# Binder mutations at the surface of a HAT dimerisation domain protein

The target was a HAT C-terminal dimerisation domain-containing protein from Clupeocephala, and the sequence studied may represent a single domain of it. Its binding site consisted of β-strands bordered by helices and loops.

Target sequence: MSYCISTQVFYPVTRKEELDEALVPMIVRDTQPFSIVEDKRFRDLVANLDSTYILPTRKTVKPMVEAKCQQEKEKAKAEVQKVPAVSLTADMWTSLNVDAFLTVTCHFIDDNTFLKSTLLGVVKFLQAHTAENLACVKSSLMEEWGIK

Starting minibinder, 94 residues: GPPAVIDANGRPHYQELIFIQPKPMTRKEHREAIRLFLEVFRKRDPAFYERVARVIEANPDLKAYLEADDDGPAPPQITINPNGGTVELQASSQ

A model of the two together, with the target as the first chain:
Amino acid sequence: MSYCISTQVFYPVTRKEELDEALVPMIVRDTQPFSIVEDKRFRDLVANLDSTYILPTRKTVKPMVEAKCQQEKEKAKAEVQKVPAVSLTADMWTSLNVDAFLTVTCHFIDDNTFLKSTLLGVVKFLQAHTAENLACVKSSLMEEWGIK
Amino acid sequence: GPPAVIDANGRPHYQELIFIQPKPMTRKEHREAIRLFLEVFRKRDPAFYERVARVIEANPDLKAYLEADDDGPAPPQITINPNGGTVELQASSQ
């Protein structure tokens, strides 16, 4: 898997870039703090695996993650806005700690006739879980993504 | 509000189908894309497909649009909520 998206890059991806690109999804997907790159045990593990790799600092990692997320979001928006039809999945549940979350996912058919999905958002509810409030959150995400 | 589908863990879950009008698109192109979308879902999620199909059959305006053979610009915006059984058809605002 290559972050550099082969259509826009003429150069081989460096080892540093490969490792940085693997680091970013781990932080995002596993909800790690940006400071994990400064954790001694994590640094020791990485050094044992590849002593030549210099981890990005916390200050460097944060904008890398944000840029990657924005870049992927922009690609997904462009793709979703091209299609004539989408399906939304909304999944709402209350944890034992009384926090409620709404996950909204968009499903569509791409140019290659494959069914694809993109996450529109995950929103924590701070108010009553009425149908009106759920519809409001869903409508806001749809507007952000250009689904009309 | 609309009824939720309850998953195996007792949590509410629901889907809805929303037709959007990417620019530009003709009515003929729109119908073909909807047919493709529904065909893929018929294979991948037949229970959802059946709910959508029932809503289409129950809505004369939507059924008439999908069965028509006219062509032209500005297809309608279509919103289907299969869990609530509702359909909206709205002329393109462009």

All statements about binding rest on calculations made with predicted structures, so neither structures nor outcomes were measured.

In the starting model, the binder's first strand paired with the target segment from Pro84 to Ala90, while its first helix lay against target Ile109 and Leu115. Each design was made from, and compared with, the best sequence up to that point, termed the parent sequence.

## The pairing strand and the fold behind it

Mutation of binder Leu17 to Lys had a strongly negative predicted effect and was discarded. Leucine had rested against target Ser87, whereas the variant could not be placed reliably on the target. A charge may be poorly accommodated at this strand position, although the lack of a dependable model left that uncertain.

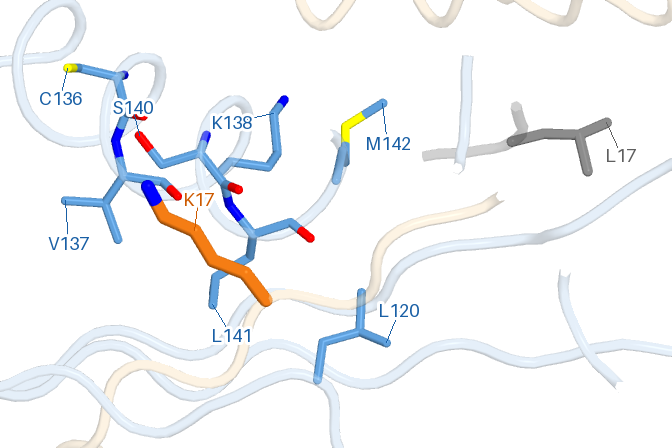
Leu17 to Lys, overlaid on the parent pose, with the old side chain gray, the new one orange and target residues, including Leu120, Lys138 and Met142, blue. These views use one predicted model apiece and draw its polar contacts as dashes; the text goes by what most predictions agree on, which may be fewer bonds.

The next design combined binder His30 to Phe with Leu62 to Met, and computed binding went up. Neither position, in the first and third helices respectively, touched the target consistently before or after. Elsewhere, binder His13 gained contact with target Trp93, and binder Lys23 reached target Pro84 and the backbone of Lys82. Subsequent models also showed the strand pairing shifted by two residues, with binder Tyr14 opposite target Met92 instead of Ala90. The benefit may have come indirectly, through the binder's own packing, and could not be assigned to either mutation alone. Both entered the parent sequence.

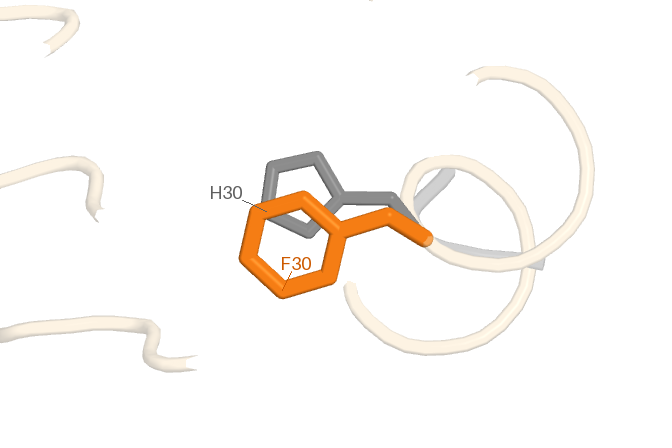
His30 to Phe, with the old binder overlaid on the new pose and no target residue near enough to draw.

Binder Tyr14 to Arg was disfavored by the calculation and was not kept. Tyrosine had formed a backbone hydrogen bond with target Met92 and lain against Met92 and Leu134, but the arginine design gave no trustworthy placement. These nonpolar neighbours plausibly suit a ring better than a charged group.

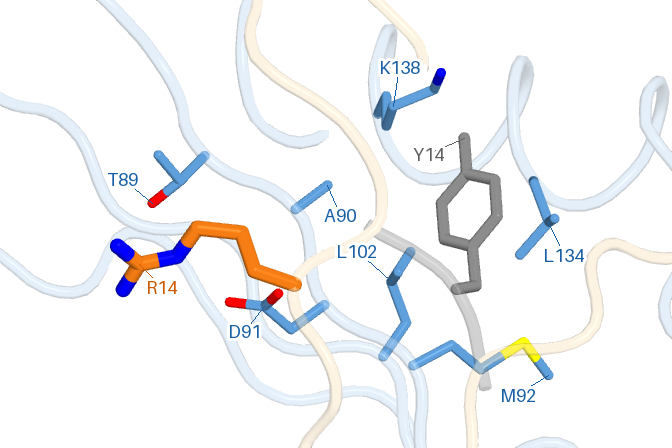
Tyr14 to Arg, overlaid on the parent pose, near target Met92, Leu134 and Lys138.

With binder Tyr14 to Phe, computed binding was essentially unchanged. Phenylalanine preserved the backbone bond and packing with target Met92, though contact with target Leu134 lapsed, as did the hydrogen bond from binder Arg44 to target Ser117. The hydroxyl thus appeared dispensable, but the parent sequence kept tyrosine.

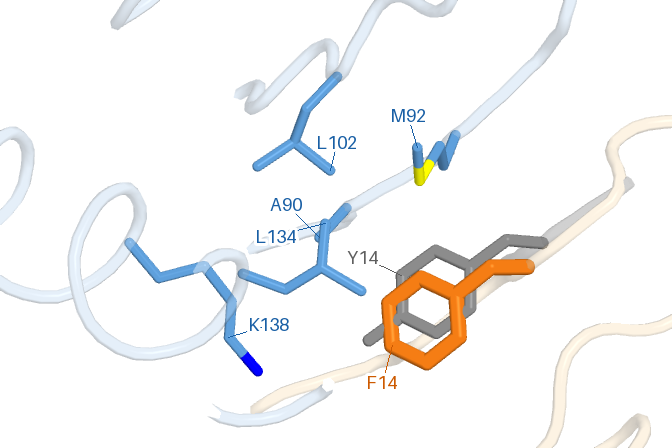
Tyr14 to Phe beside target Met92, Leu102 and Leu134.

Binder Leu17 to Phe was neutral in the calculation and was not adopted. Leucine now only grazed target Ser87, Leu88 and Thr89. The ring made fuller contact with Ser87 and Thr89, while binder Phe41 lost its contact with that serine, so gain and loss may have cancelled.

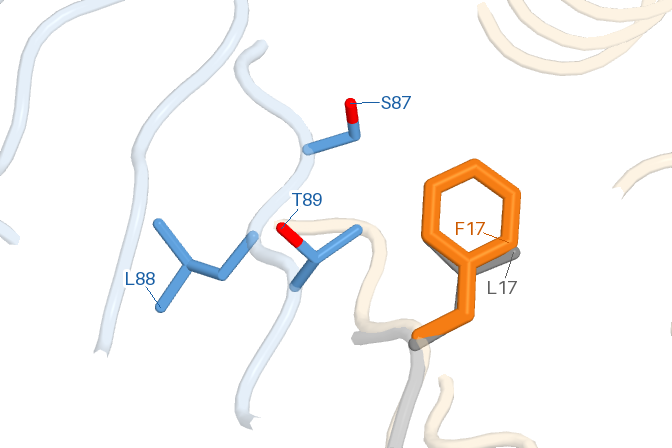
Leu17 to Phe alongside target Ser87, Leu88 and Thr89.

## Contacts along the loop, strand and helix

Computed binding went down with Lys23 to Phe, in the loop following the binder's first strand. Lysine had hydrogen-bonded to the backbone of target Gln81 and Lys82 and touched Pro84. Phenylalanine lay along target residues 81 to 84 without those bonds. Binder Tyr14 gained a hydrogen bond to target Lys138, and binder His13 lost contact with target Trp93. The exposed backbone at the end of this target helix probably prefers a hydrogen-bond donor to extra nonpolar surface, and lysine stayed.

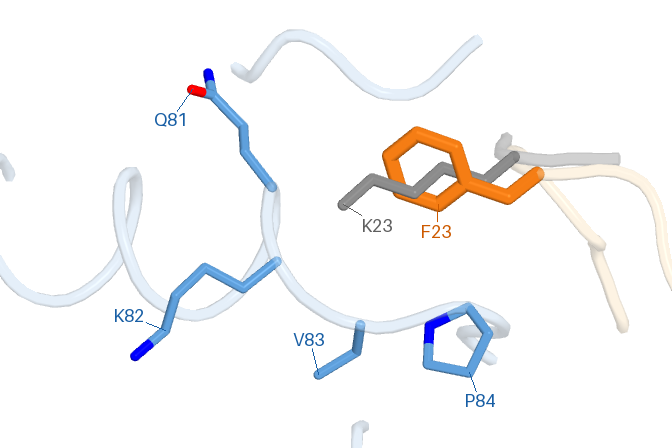
Lys23 to Phe beside target Gln81, Lys82, Val83 and Pro84.

The paired binder mutations Tyr14 to Asp and Glu16 to Ser were strongly disfavored by the calculation and were dropped. In the parent sequence, Tyr14 covered target Met92 and Leu134, while Glu16 paired with the backbone of target Ala90 and formed a salt bridge with Lys138. No reliable complex emerged for the variant. Loss of the ring, loss of the salt bridge or a weaker tendency to form a strand could each have contributed.

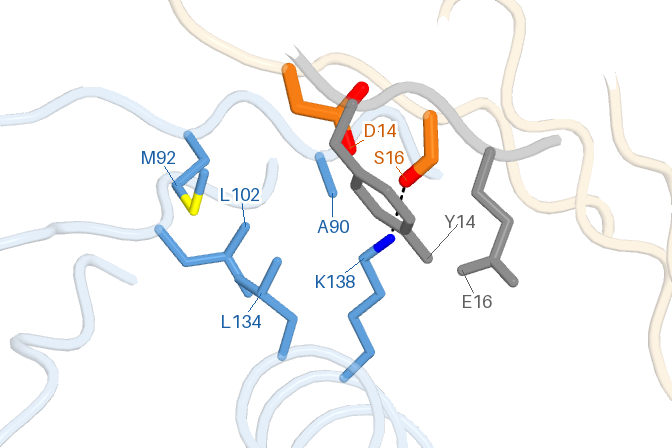
Tyr14 to Asp and Glu16 to Ser, with target Ala90, Met92, Leu134 and Lys138.

Arg44 to Gln, in the binder's first helix, left computed binding about level and was not retained. Arginine had leaned on target Leu115 and hydrogen-bonded to Ser117, whereas glutamine merely brushed Leu115. The arginine contacts therefore seemed to contribute little.

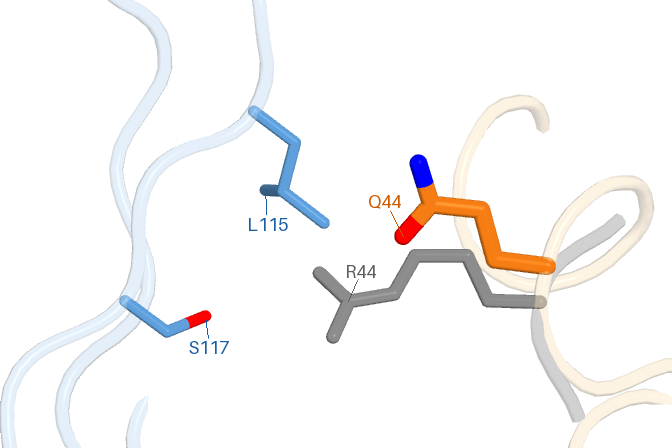
Arg44 to Gln near target Leu115 and Ser117.

For binder Ile20 to Gln, the predicted effect was strongly negative, and isoleucine was kept. It had paired with the backbone of target Val86 and nestled among Leu88, Met142 and Ile147. The glutamine design had no dependable bound arrangement. Burying an amide in such a hydrophobic patch is probably costly, and the β-branched isoleucine may also have supported the strand.

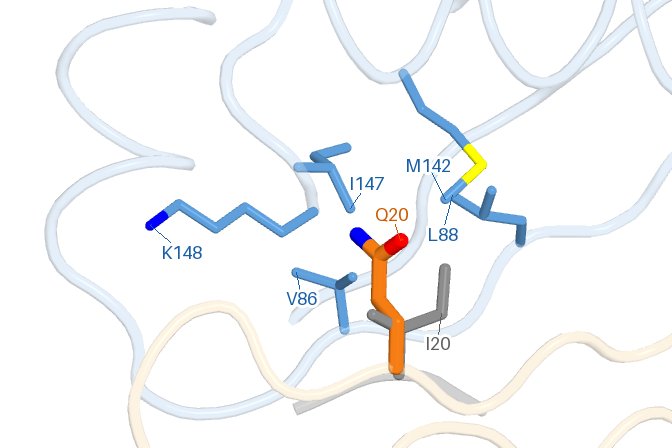
Ile20 to Gln, overlaid on the parent pose, among target Val86, Leu88, Met142 and Ile147.

Binder Val40 to Leu raised computed binding by a large margin and joined the parent sequence. Valine had contacted only target Leu115, while leucine reached Ile109 as well. Along the same helix, binder Leu36 met target Thr113 and binder Phe41 met target Leu115. In the strand, the backbone of binder Ile18 gained a hydrogen bond to target Ser87. The longer side chain probably filled a gap and seated the helix more fully on the sheet.

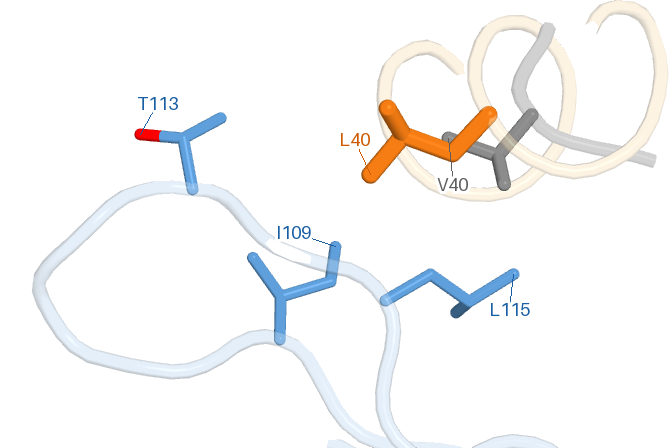
Val40 to Leu facing target Ile109, Thr113 and Leu115.

The calculation was indifferent to binder Gln15 to Met, which was set aside. A hydrogen bond to target Asp91 gave way to simple packing against it, apparently an even exchange. Binder Arg44 also gained a hydrogen bond to target His107, while binder Pro22 lost contact with target Ala85.

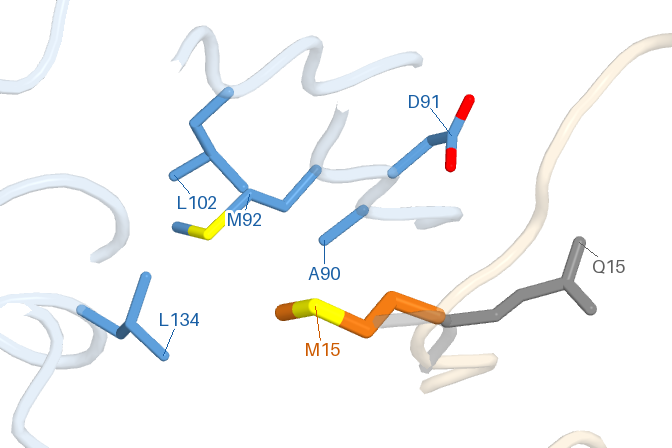
Gln15 to Met near target Ala90, Asp91 and Met92.

## The surface around target Pro84 and the interface margins

Binder Pro22 to Met had a positive predicted effect and was carried forward. Proline had touched target Ala85 and Val86. Methionine kept these contacts and extended to target Val80, Gln81, Val83, Pro84 and Ile147. The backbones of binder Met22 and Lys23 both formed hydrogen bonds with target Pro84, although some packing was lost elsewhere, including that of binder Ile18 on target Leu88. Methionine offers both a flexible nonpolar chain and the backbone NH that proline lacks, and either could explain the gain.

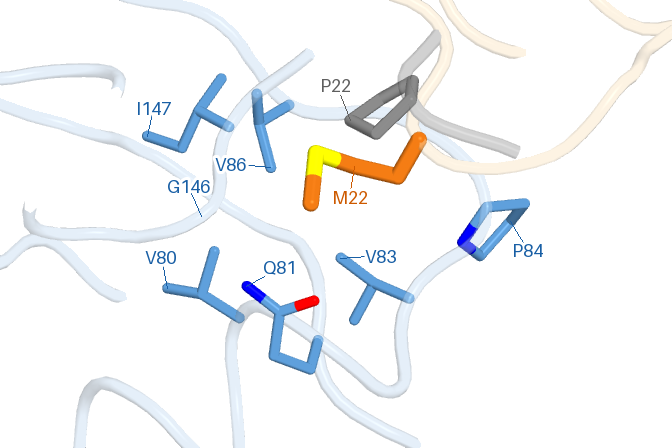
Pro22 to Met among target Val80, Val83, Pro84, Val86 and Ile147.

Computed binding held steady with Ala33 to Gln in the binder's first helix, so alanine remained. Glutamine turned a glancing contact with target Ala85 into a fuller one, but binder Met25 lost its own contact there. Added packing by binder Tyr14 and Lys23 brought no evident benefit.

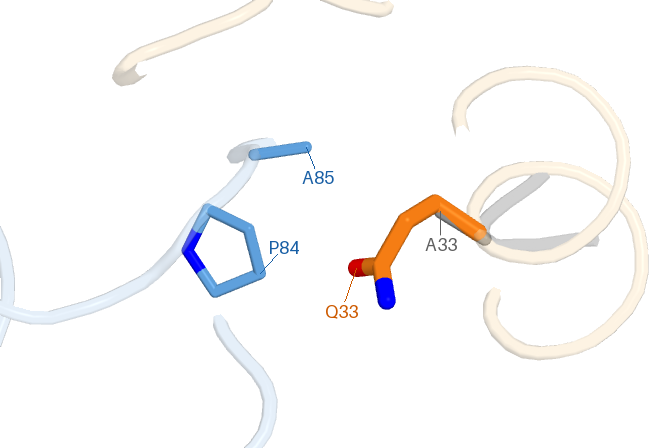
Ala33 to Gln beside target Pro84 and Ala85.

Val5 to Tyr, in the binder's N-terminal loop, had no clear predicted effect and was not adopted. Valine had no persistent partner on the target, and tyrosine only skimmed target Asp91, which binder His13 now also contacted. The position seemed too peripheral to matter much.

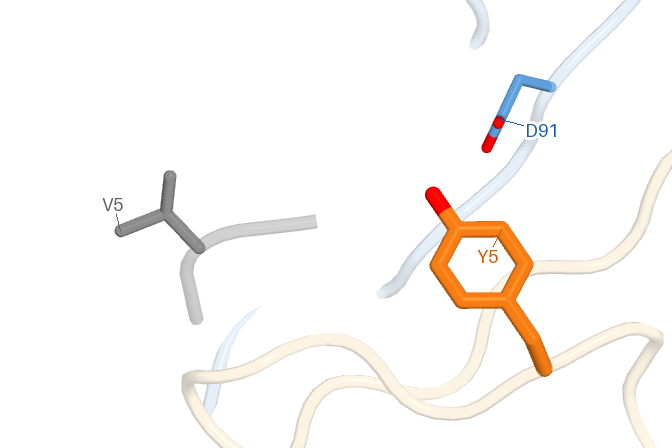
Val5 to Tyr near target Asp91, with the old binder overlaid on the new pose.

Together, binder Pro3 to Val and Arg44 to Lys were neither favored nor disfavored by the calculation, and the parent sequence stood. Position 3 made no lasting contact in either form. Lysine scarcely reached target Leu115 and lacked arginine's hydrogen bonds to the Leu115 backbone and Ser117, again suggesting that these bonds were expendable.

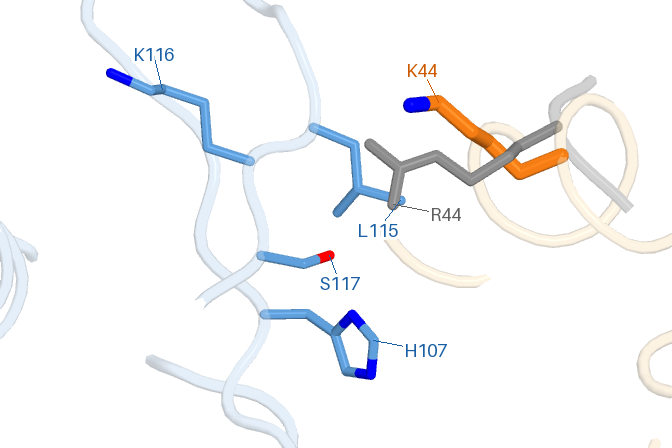
Arg44 to Lys near target His107, Leu115, Lys116 and Ser117.

Binder Gln21 to Pro made little difference to computed binding and was not kept. Both residues, at the end of the first strand, lay at the fringe of target Pro84 and Ala85, which may explain the tolerance. Binder Tyr14 gained contact with target Leu134, while binder Met25 lost contact with target Ala85.

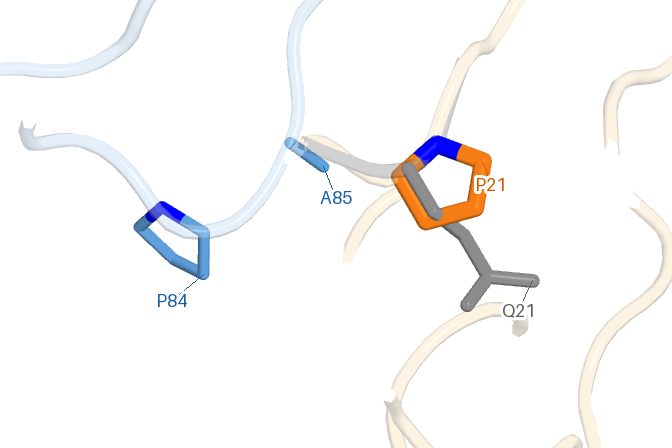
Gln21 to Pro beside target Pro84 and Ala85.

## The assembled interface

The best design carried His30 to Phe, Leu62 to Met, Val40 to Leu and Pro22 to Met. Its computed binding was far above that of the starting sequence, and its interface was predicted with confidence.

Final sequence: GPPAVIDANGRPHYQELIFIQMKPMTRKEFREAIRLFLELFRKRDPAFYERVARVIEANPDMKAYLEADDDGPAPPQITINPNGGTVELQASSQ

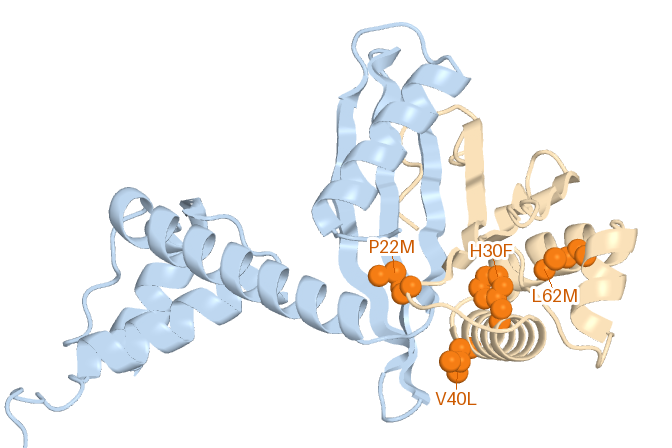
The whole final complex, with the target pale blue, the binder pale orange and side chains that differ from the start as orange spheres.

The predictions favored a binder whose residues 14, 16, 18 and 20 paired through their backbones with target Met92, Ala90, Leu88 and Val86. Along this strand, the preferred designs had an aromatic ring at 14, a nonpolar residue at 17 and isoleucine at 20. They also retained Glu16 opposite target Lys138, although it was never varied alone. In the following binder loop, methionine at 22 suited the largely nonpolar surface around target Val83 and Ile147, and lysine at 23 supplied a donor to the target backbone.

On the binder helix, the calculation preferred leucine to valine at 40, where it joined Leu36, Phe37 and Phe41 in covering target Ile109 and Leu115. Binder Phe30 and Met62 were favored as a pair, while the substitutions tried at 3, 5, 15, 21, 33 and 44 mattered little. The predictions argued against charged residues at 14, lysine at 17, a polar amide at 20 and an aromatic ring in place of the donor at 23.